User: The target is an N-acetyltransferase from a Thermoprotei archaeon, and the binder is a nanobody. Both chains are numbered sequentially from their first residue.
Target sequence: MFNNGIIMEYEVLHRPHLKKFLIRLAPGKYAYLGYDIKEGKLYIESTYTPPEFRGRGIARRLVLEAIKYAEENNLKIVSICSYAVRFFEKNPEYKRILAE
Starting nanobody: QVQLQESGGGLVQAGGSLRLSCAASGNTSNITVSGWYRQAPGKEREFVASINTGGNTNYADSVKGRFTISRDNAKNTVYLQMNSLKPEDTAVYYCAVEIEVDYDDLQDELYWGQGTQVTVSS

The two are predicted to dock like this:
């Protein structure tokens, strides 16, 4: 049986007015995915993870949350930032959501 | 308008333990994440441990398994239990909190304690 707390330890906050998905990692430290929505498409424009928190799957968690949001809202994704481009290259099962 | 009061620092031999406390007072209702940083002489301040309102914790790789962060919401106090201390843990330890001032604008304010010295002798 999976321990969902361990697998999903990073709670993602969604701030649509800022066009960001965010994770608060520590005081003064957070990760984010920035997007824009135009013409039925969600453009993943940026991702950021503080250097000392890299290598923990944080950017992956953020992209997965953006995919979930796009699916729930019938949006297709355009991957702009380099991390997102690589994510879809390495995880072809998610390519069905891409607009391209 | 948040004040942080740290306690529990001191001198300890390698292999020993200390427990740091950080009591928050003032307008504490919107604290979103609390944590500990440390700074050794001649080095940059570095992240040690954090805990958010949902109880999720993060640790620097160098302290994982030895340090435990915890929170007592009734006392607005965050603790850092430091076990198996090493000379490399010698530093000034700073408590920090982040407060969400305006949800709609996502204006977070960062508050620091004054620091408490931890010295681990070999």
């Amino acid at each position: 049986m999976f321990n969902n707390g361990i697998i999903m330890e990073y709670e993602v906050l969604h701030r649509p007015h800022l066009k960001k998905f965010l994770i608060r990692l520590a005081p003064g430290k957070y990760a984010y995915l920035g997007y824009d929505i135009k013409e039925g498409k969600l453009y993943i424009e940026s991702t950021y993870t503080p250097p000392e928190f890299r290598g923990r799957g944080i950017a992956r968690r953020l992209v997965l949350e953006a995919i979930k949001y796009a699916e729930e809202n019938n949006l297709k994704i355009v991957s702009i930032c380099s991390y997102a481009v690589r994510f879809f290259e390495k995880n072809p099962e998610y390519k069905r959501i891409l607009a391209e | 308008q948040v004040q942080l009061q740290e306690s529990g620092g001191g001198l300890v031999q390698a292999g020993g333990s200390l427990r740091l406390s950080c009591a928050a007072s003032g307008n504490t209702s919107n604290i979103t994440v609390s944590g500990w940083y440390r700074q050794a002489p001649g080095k940059e301040r570095e992240f040690v441990a954090s805990i958010n309102t949902g109880g999720n914790t993060n640790y620097a790789d160098s302290v994982k398994g030895r340090f435990t962060i915890s929170r007592d919401n009734a006392k607005n106090t965050v603790y850092l239990q430091m076990n198996s201390l090493k000379p490399e843990d010698t530093a000034v330890y700073y408590c920090a909190v982040e407060i969400e001032v305006d949800y709609d604008d996502l204006q977070d304010e960062l508050y620091w304690g004054q620091g408490t010295q931890v010295t681990v002798s070999s």
The structures and the binding outcomes here are all computed, the outcomes by scoring modelled interfaces, and nothing is measured. The first step is D108Q, in CDR3. How does it compare with the starting design?

Reply: Computed binding goes down by a large margin, so the starting design remains the working design. Asp108 forms a salt bridge with the target's Arg24, which lies on a strand. With Gln there, the model settles on no reliable placement, so its new contacts can't be read. A likely reason is that Gln, longer and uncharged, is a poor stand-in for Asp beside Arg24.

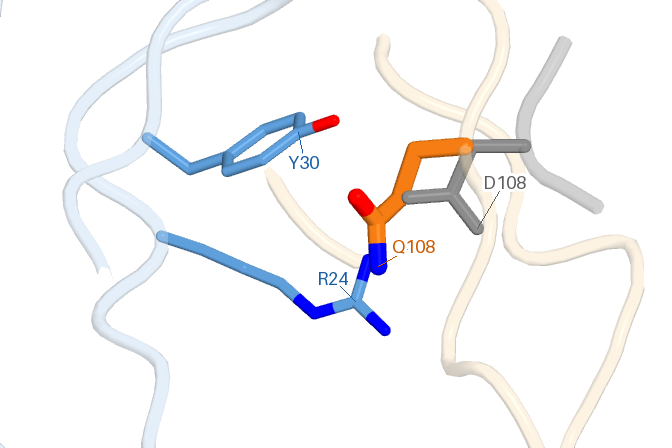
D108Q laid onto the earlier design's pose, with the old side chain in gray, the new one in orange and the target's Arg24 and Tyr30 in blue. Here and below, any dashes link polar atoms that lie close in one sampled model; some don't hold up in repeat predictions, and the text doesn't count them.

User: The next step is N52T + D108Q, adding a CDR2 mutation to the same CDR3 one. What happens?

Reply: This variant also scores far below the working design, which stays unchanged. Asn52 has no lasting contact with the target, and Thr52 only grazes Arg24. This time Gln108 does have a modelled position: it hydrogen-bonds to the target's Tyr30 and rests against it, but the salt bridge to Arg24 is gone. The new contact with Tyr30 probably doesn't make up for that loss, though the two mutations can't be separated here.

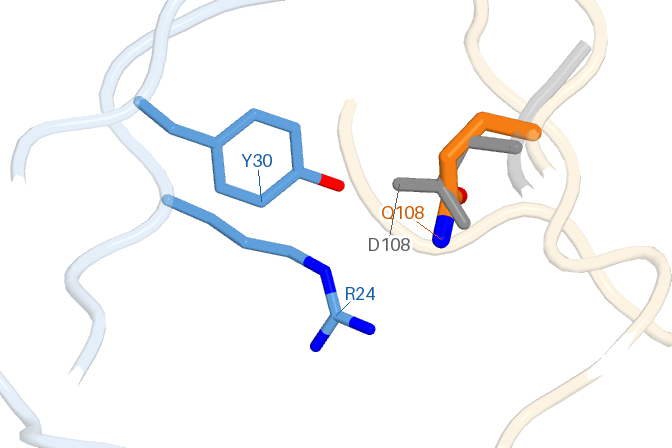
D108Q in the double mutant, shown with the target's Arg24 and Tyr30.

User: Now V33I, in CDR1. Does the extra carbon matter?

Reply: It is expected to be a stronger binder, and V33I is carried into the working design. Val33 sits against Ala26 and Pro27, at the end of a target strand and the start of the loop after it. Ile33 keeps both contacts and also reaches Arg24 and Leu25. The simplest inference is that a slightly larger nonpolar side chain covers more of this surface.

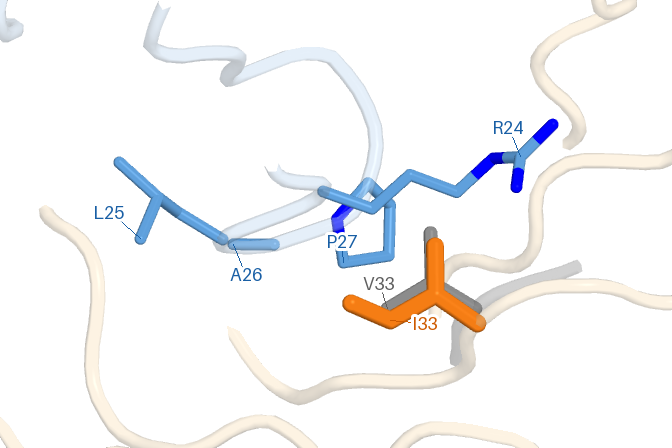
V33I beside the target's Arg24, Leu25, Ala26 and Pro27.

User: From that design, the next step is I33L + G35N, both in CDR1. What is the result?

Reply: Predicted affinity decreases sharply, and the working design keeps Ile33 and Gly35. Ile33 lies along Arg24 to Pro27, while Gly35 makes only slight contact with Pro27. Neither Leu33 nor Asn35 gets a trustworthy position in the model, so the contacts can't explain the drop. Nor can this pair show which mutation is responsible.

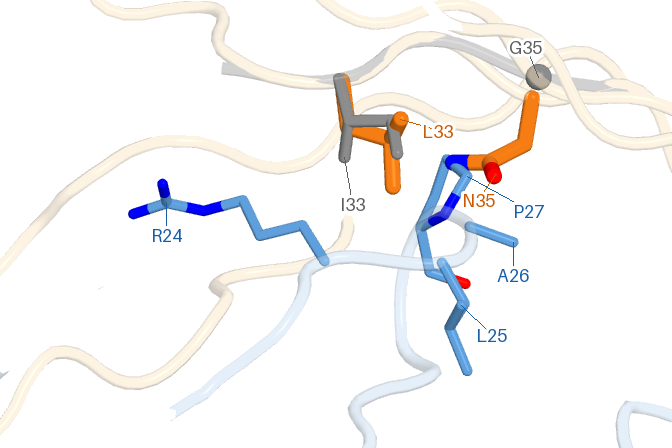
I33L + G35N laid onto the earlier design's pose, with the target's Arg24, Leu25, Ala26 and Pro27.

User: Next is Y103L + L110A, two CDR3 positions. How does that score?

Reply: It scores below the working design, clearly but not drastically, and isn't kept. Tyr103 lies against the target's Arg15 and His17. Leu103 loses that side-chain packing and is left with a hydrogen bond from its own backbone to Arg15. Leu110 covers Pro27, and the shorter Ala110 has no lasting contact. Less side-chain surface at both places may explain the drop, but the shares of the two mutations are unknown.

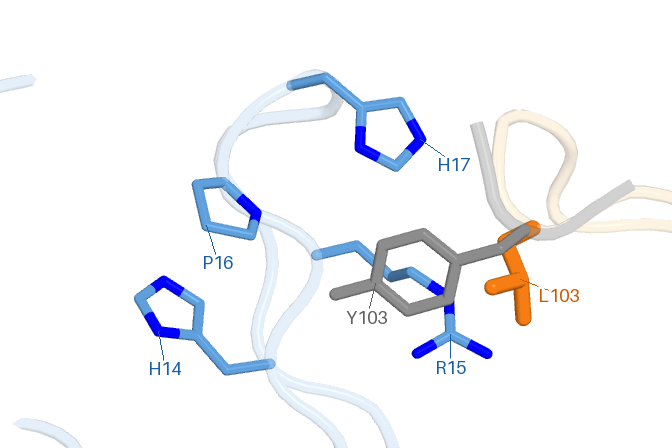
Y103L near the target's His14, Arg15, Pro16 and His17.

User: The next step is S50W, in CDR2. What does the prediction say about a large aromatic there?

Reply: It is expected to be a much weaker binder, so Ser50 stays. The Ser side chain hydrogen-bonds to the backbone of Leu25 and touches Ala26. The model can't place Trp50 with confidence, so its own contacts are unknown. Trp is far bulkier than Ser, and a site that holds a small side chain so closely may have no room for it.

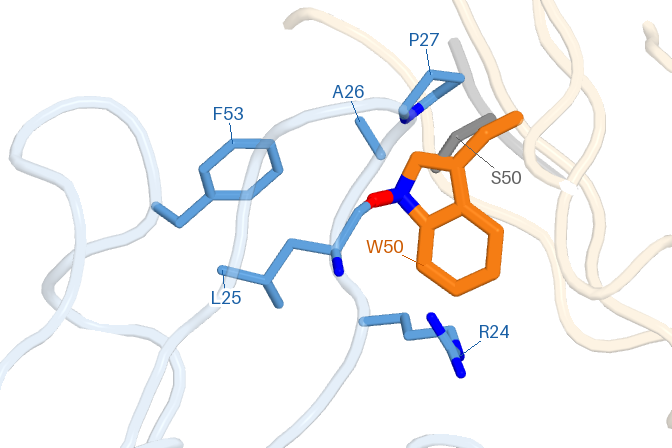
S50W with the target's Arg24, Leu25, Ala26, Pro27 and Phe53.

User: Then N56R + V97I, one mutation in CDR2 and one in CDR3. Does the working design change?

Reply: No, computed binding stays about level, and the pair isn't adopted. The Asn56 side chain hydrogen-bonds to the backbone of Glu9, on a target helix. Arg56 bonds instead to the backbone of Met8 and lies across Met8, Glu9 and Tyr10. Residue 97 makes only slight contact with Pro27, as Val or as Ile. Arg clearly touches more of the target, and the contacts don't show why that brings no gain.

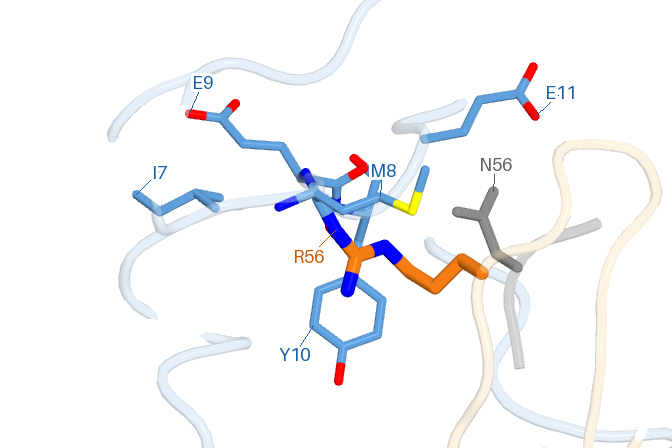
N56R near the target's Ile7, Met8, Glu9, Tyr10 and Glu11.

User: Next, I33L by itself, without the change at Gly35. What now?

Reply: Predicted affinity again decreases by a large amount, and Ile33 stays. Leu33 has a clear modelled position this time. It still touches Arg24, Ala26 and Pro27 but loses Leu25. Leu and Ile are equal in size and both nonpolar, so the difference probably lies in where the side chain branches. The loss of one contact looks small beside so large a drop.

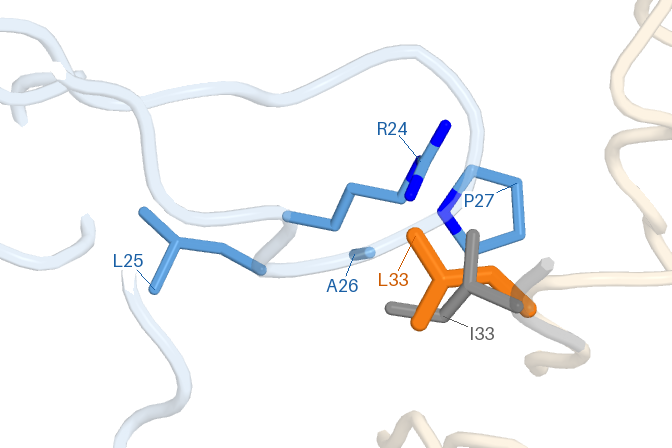
I33L on its own, with the target's Arg24, Leu25, Ala26 and Pro27.

User: The next step is E98D + L106F, both in CDR3. How does the pair do?

Reply: Computed binding goes up, and both mutations join the working design. Asp98 keeps what matters most about Glu98: contact with Pro27 and side-chain hydrogen bonds to the backbone of Gly28 and to Tyr30. Leu106 touches only Leu22, while Phe106 spreads over Lys20, Leu22 and Tyr32. Elsewhere, Asn58 loses a hydrogen bond to Tyr10, and Asp104 loses a backbone one to His17. The wider aromatic surface may outweigh those losses, but the two mutations arrive together, so neither can be credited alone.

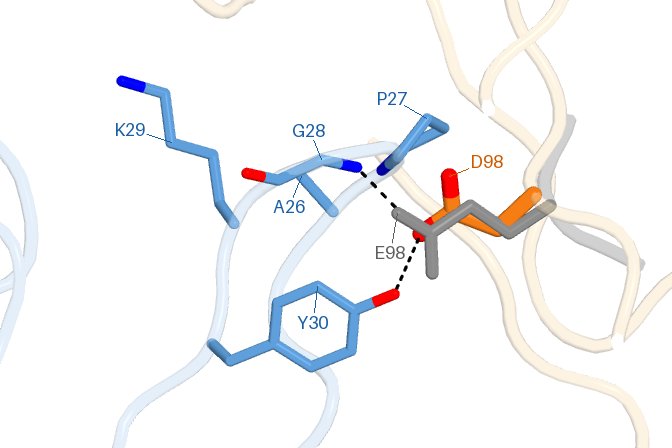
E98D with the target's Ala26, Pro27, Gly28, Lys29 and Tyr30.

User: Now S50F + Y103N, in CDR2 and CDR3. What is predicted?

Reply: The variant scores far below the working design, and Ser50 and Tyr103 both remain. Ser50 still has its hydrogen bond to the Leu25 backbone and its contact with Ala26. Tyr103 rests on Arg15 and His17, and its backbone hydrogen-bonds to His17. Neither replacement has a dependable modelled position. Phe may be too bulky for the place Ser occupies, but Asn103 could also be at fault.

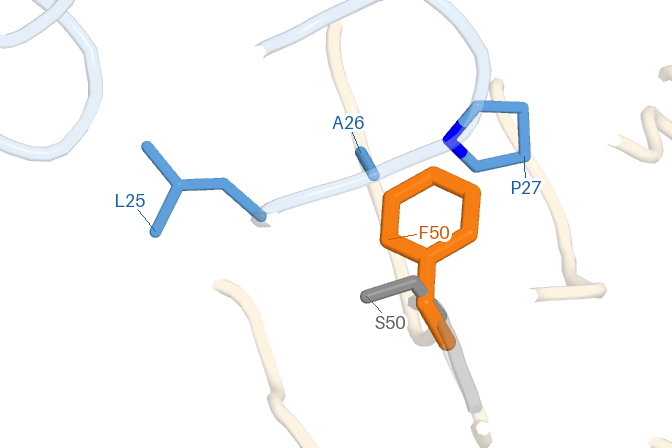
S50F with the target's Leu25, Ala26 and Pro27.

User: The next step is N56I + D102S, again one in CDR2 and one in CDR3. Where does it land?

Reply: It is expected to be a stronger binder, and both mutations are carried forward. By this point Asn56 only grazes Glu9 and Glu11, whereas Ile56 lies firmly against Glu9, Tyr10 and Glu11. Residue 102 has no lasting contact with the target before or after. The visible change is therefore nonpolar cover at position 56, which may account for the gain, though D102S isn't tested separately.

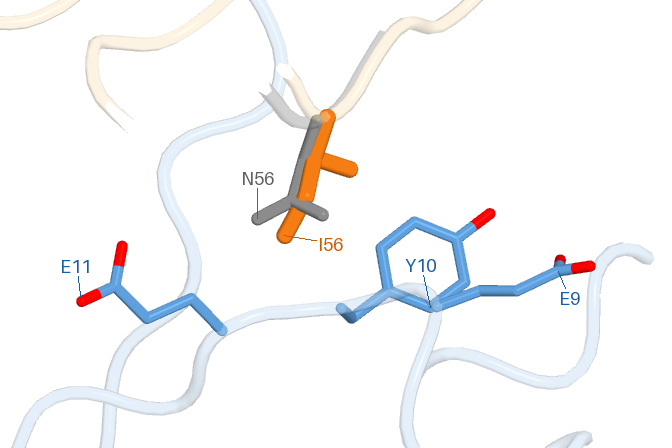
N56I with the target's Glu9, Tyr10 and Glu11.

User: From there, I56L + D98E. How does that compare?

Reply: Predicted affinity decreases, a plain loss rather than a large one, so Ile56 and Asp98 stay. Leu56 still covers Glu9 and Tyr10 but no longer reaches Glu11. Glu98 shows the same contacts as Asp98: Pro27, plus a hydrogen bond to the backbone of Gly28. The lost contact at position 56 fits the result, but an unseen cost from the longer Glu can't be excluded.

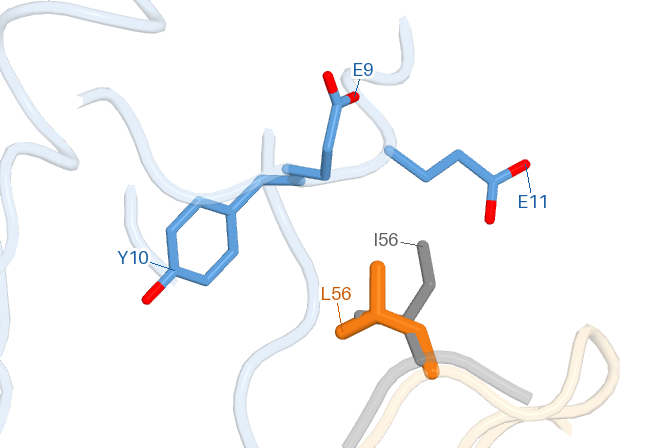
I56L with the target's Glu9, Tyr10 and Glu11.

User: Position 108 comes up again with D108N. Asn is neutral like Gln, but shorter. What does the model give?

Reply: Computed binding is essentially unchanged, and the working design keeps Asp. Asn108 replaces the salt bridge to Arg24 with a hydrogen bond to the same residue. Ile56 also loses its contact with Tyr10. Asn is close to Asp in size and still polar, which may be why it holds on to Arg24 when the charge is gone.

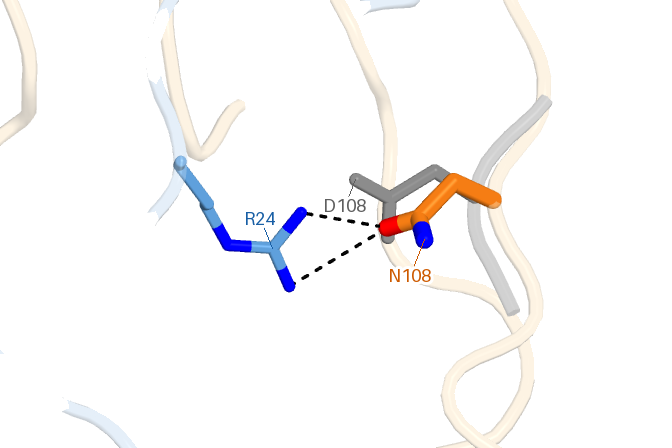
D108N beside the target's Arg24.

User: Next is D98Y + D105V, both in CDR3. What is the outcome?

Reply: It is expected to be a much weaker binder, so neither mutation is kept. Tyr98 still touches Pro27 but loses the hydrogen bond to the Gly28 backbone. Asp105 only brushes His17 and Leu18, while Val105 lies on Leu13 and Tyr30 and makes backbone hydrogen bonds to Arg24 and Tyr30. The whole pose shifts, however. Thr32 loses its hydrogen bond to Arg24, Ile56 its contact with Glu11, and Phe106 its contact with Arg15. The new contacts at 105 apparently don't repay those losses, and the pair leaves the cause undivided.

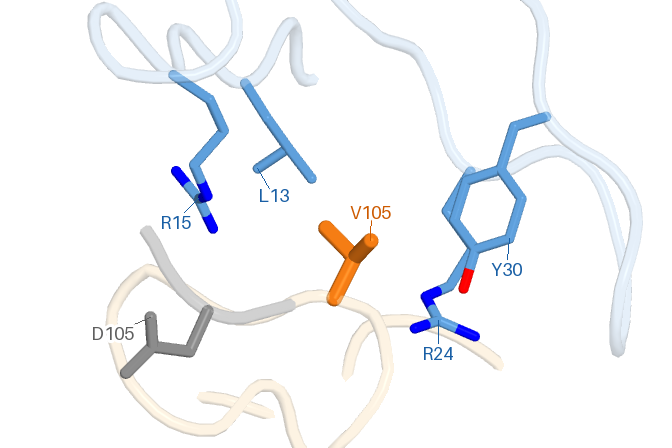
D105V, with the old binder laid onto the new pose, near the target's Leu13, Arg15, Arg24 and Tyr30.

User: Then Y59M, at the end of CDR2. Does losing the aromatic ring matter?

Reply: Hardly at all: the variant scores level with the working design, which keeps Tyr59. The one contact here is a hydrogen bond from the binder's own backbone to Arg56, in a target loop, and Met59 makes it too. Since the side chain isn't part of that bond, a swap with little effect is unsurprising.

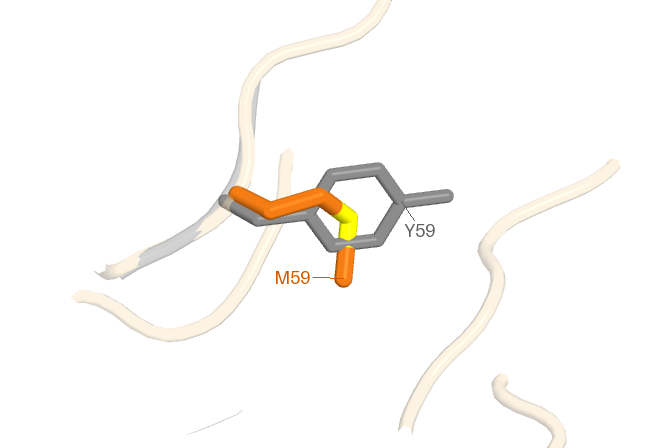
Y59M, with no target residue close enough to be drawn.

User: The next step is D98Y + D104Y, so Tyr98 returns with a different partner. What follows?

Reply: Computed binding falls a long way, and both Asp residues stay. Tyr98 again touches Pro27 without the hydrogen bond to Gly28. Asp104 makes only slight contact with Arg15, His17 and Leu18, while Tyr104 gains a backbone hydrogen bond to His17. Asn58 loses its bond to the Leu25 backbone. Losing the polar acid at 98 is a plausible cause, since it is common to both pairs with Tyr98, but neither pair isolates it.

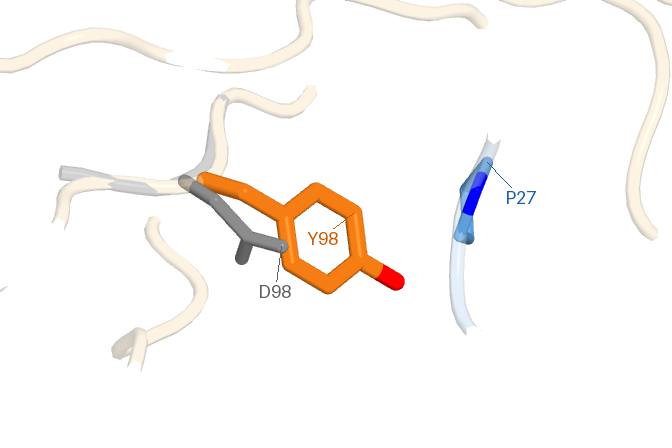
D98Y, with the old binder laid onto the new pose, near the target's Pro27.

User: Now G35N + D108V, in CDR1 and CDR3. How does it score?

Reply: Far below the working design, which is left as it is. Gly35 only grazes Pro27, and Asp108 holds its salt bridge with Arg24. The model gives neither Asn35 nor Val108 a position worth trusting. Val can't form a salt bridge or a side-chain hydrogen bond with Arg24, which may be part of the problem, but Asn35 could contribute as well.

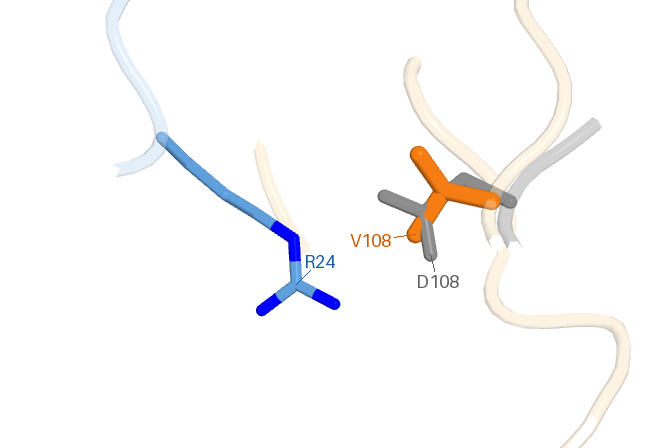
D108V laid onto the earlier design's pose, with the target's Arg24.

User: And N52L, back in CDR2?

Reply: Predicted affinity holds about steady, so Asn52 stays. Asn52 scarcely meets Glu11, whereas Leu52 lies against it. That is more contact without a predicted benefit, and the contacts don't explain why.

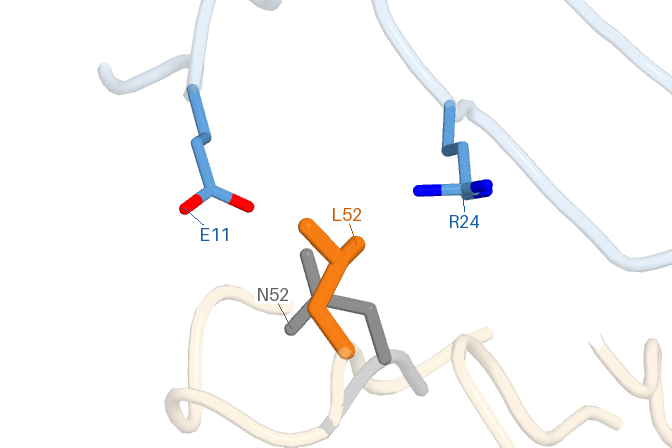
N52L with the target's Glu11 and Arg24.

User: Which design is best overall, and what does it carry?

Reply: The best is the working design as it now stands, with V33I + N56I + E98D + D102S + L106F. It is predicted to bind far better than the starting nanobody.
Best design: QVQLQESGGGLVQAGGSLRLSCAASGNTSNITISGWYRQAPGKEREFVASINTGGITNYADSVKGRFTISRDNAKNTVYLQMNSLKPEDTAVYYCAVDIEVSYDDFQDELYWGQGTQVTVSS

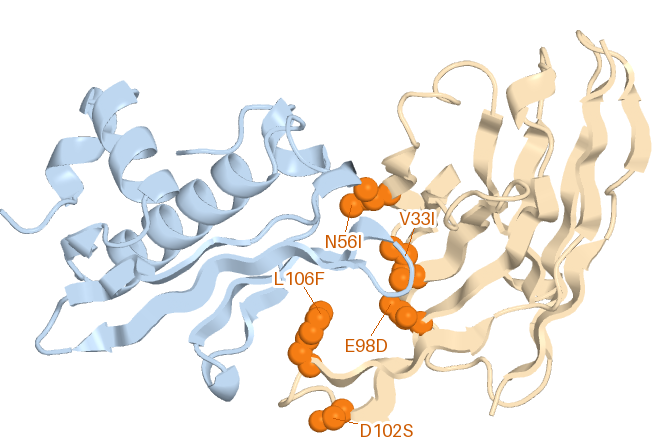
The whole complex, with the target in pale blue, the binder in pale orange and the side chains that differ from the start as orange spheres.

User: What does this target want from a binder?

Reply: The predictions favor a nonpolar center with polar anchors around it. At position 33, along Arg24 to Pro27, they favor Ile: Val scores lower, and Leu much lower even on its own. Position 50 favors a small polar residue such as Ser, which bonds to the Leu25 backbone. Trp alone is strongly disfavored, and Phe fails in a pair.

Position 108 needs a short polar side chain that can hold Arg24. Asp and Asn score alike, Gln is much worse, and Val does badly alongside G35N. At 98, an acid that reaches the Gly28 backbone looks preferable, since both pairs containing Tyr score far lower. The choice of Asp over Glu is less certain, because each swap between them comes with another mutation.

Ile56, against Glu9, Tyr10 and Glu11, and Phe106, over the strands around Leu22, both look useful, though each arrives with a partner. Tyr103 on Arg15 and Leu110 on Pro27 are also worth keeping, on evidence from paired mutations only. Positions 52 and 59 tolerate the changes tried. Two salt bridges, Glu100 with Arg15 and Arg24 and Asp61 with Arg56, are never tested but suit this basic surface.

What to avoid, on these predictions, is bulk at 50, loss of the polar group at 108, and the assumption that more contact always means stronger binding.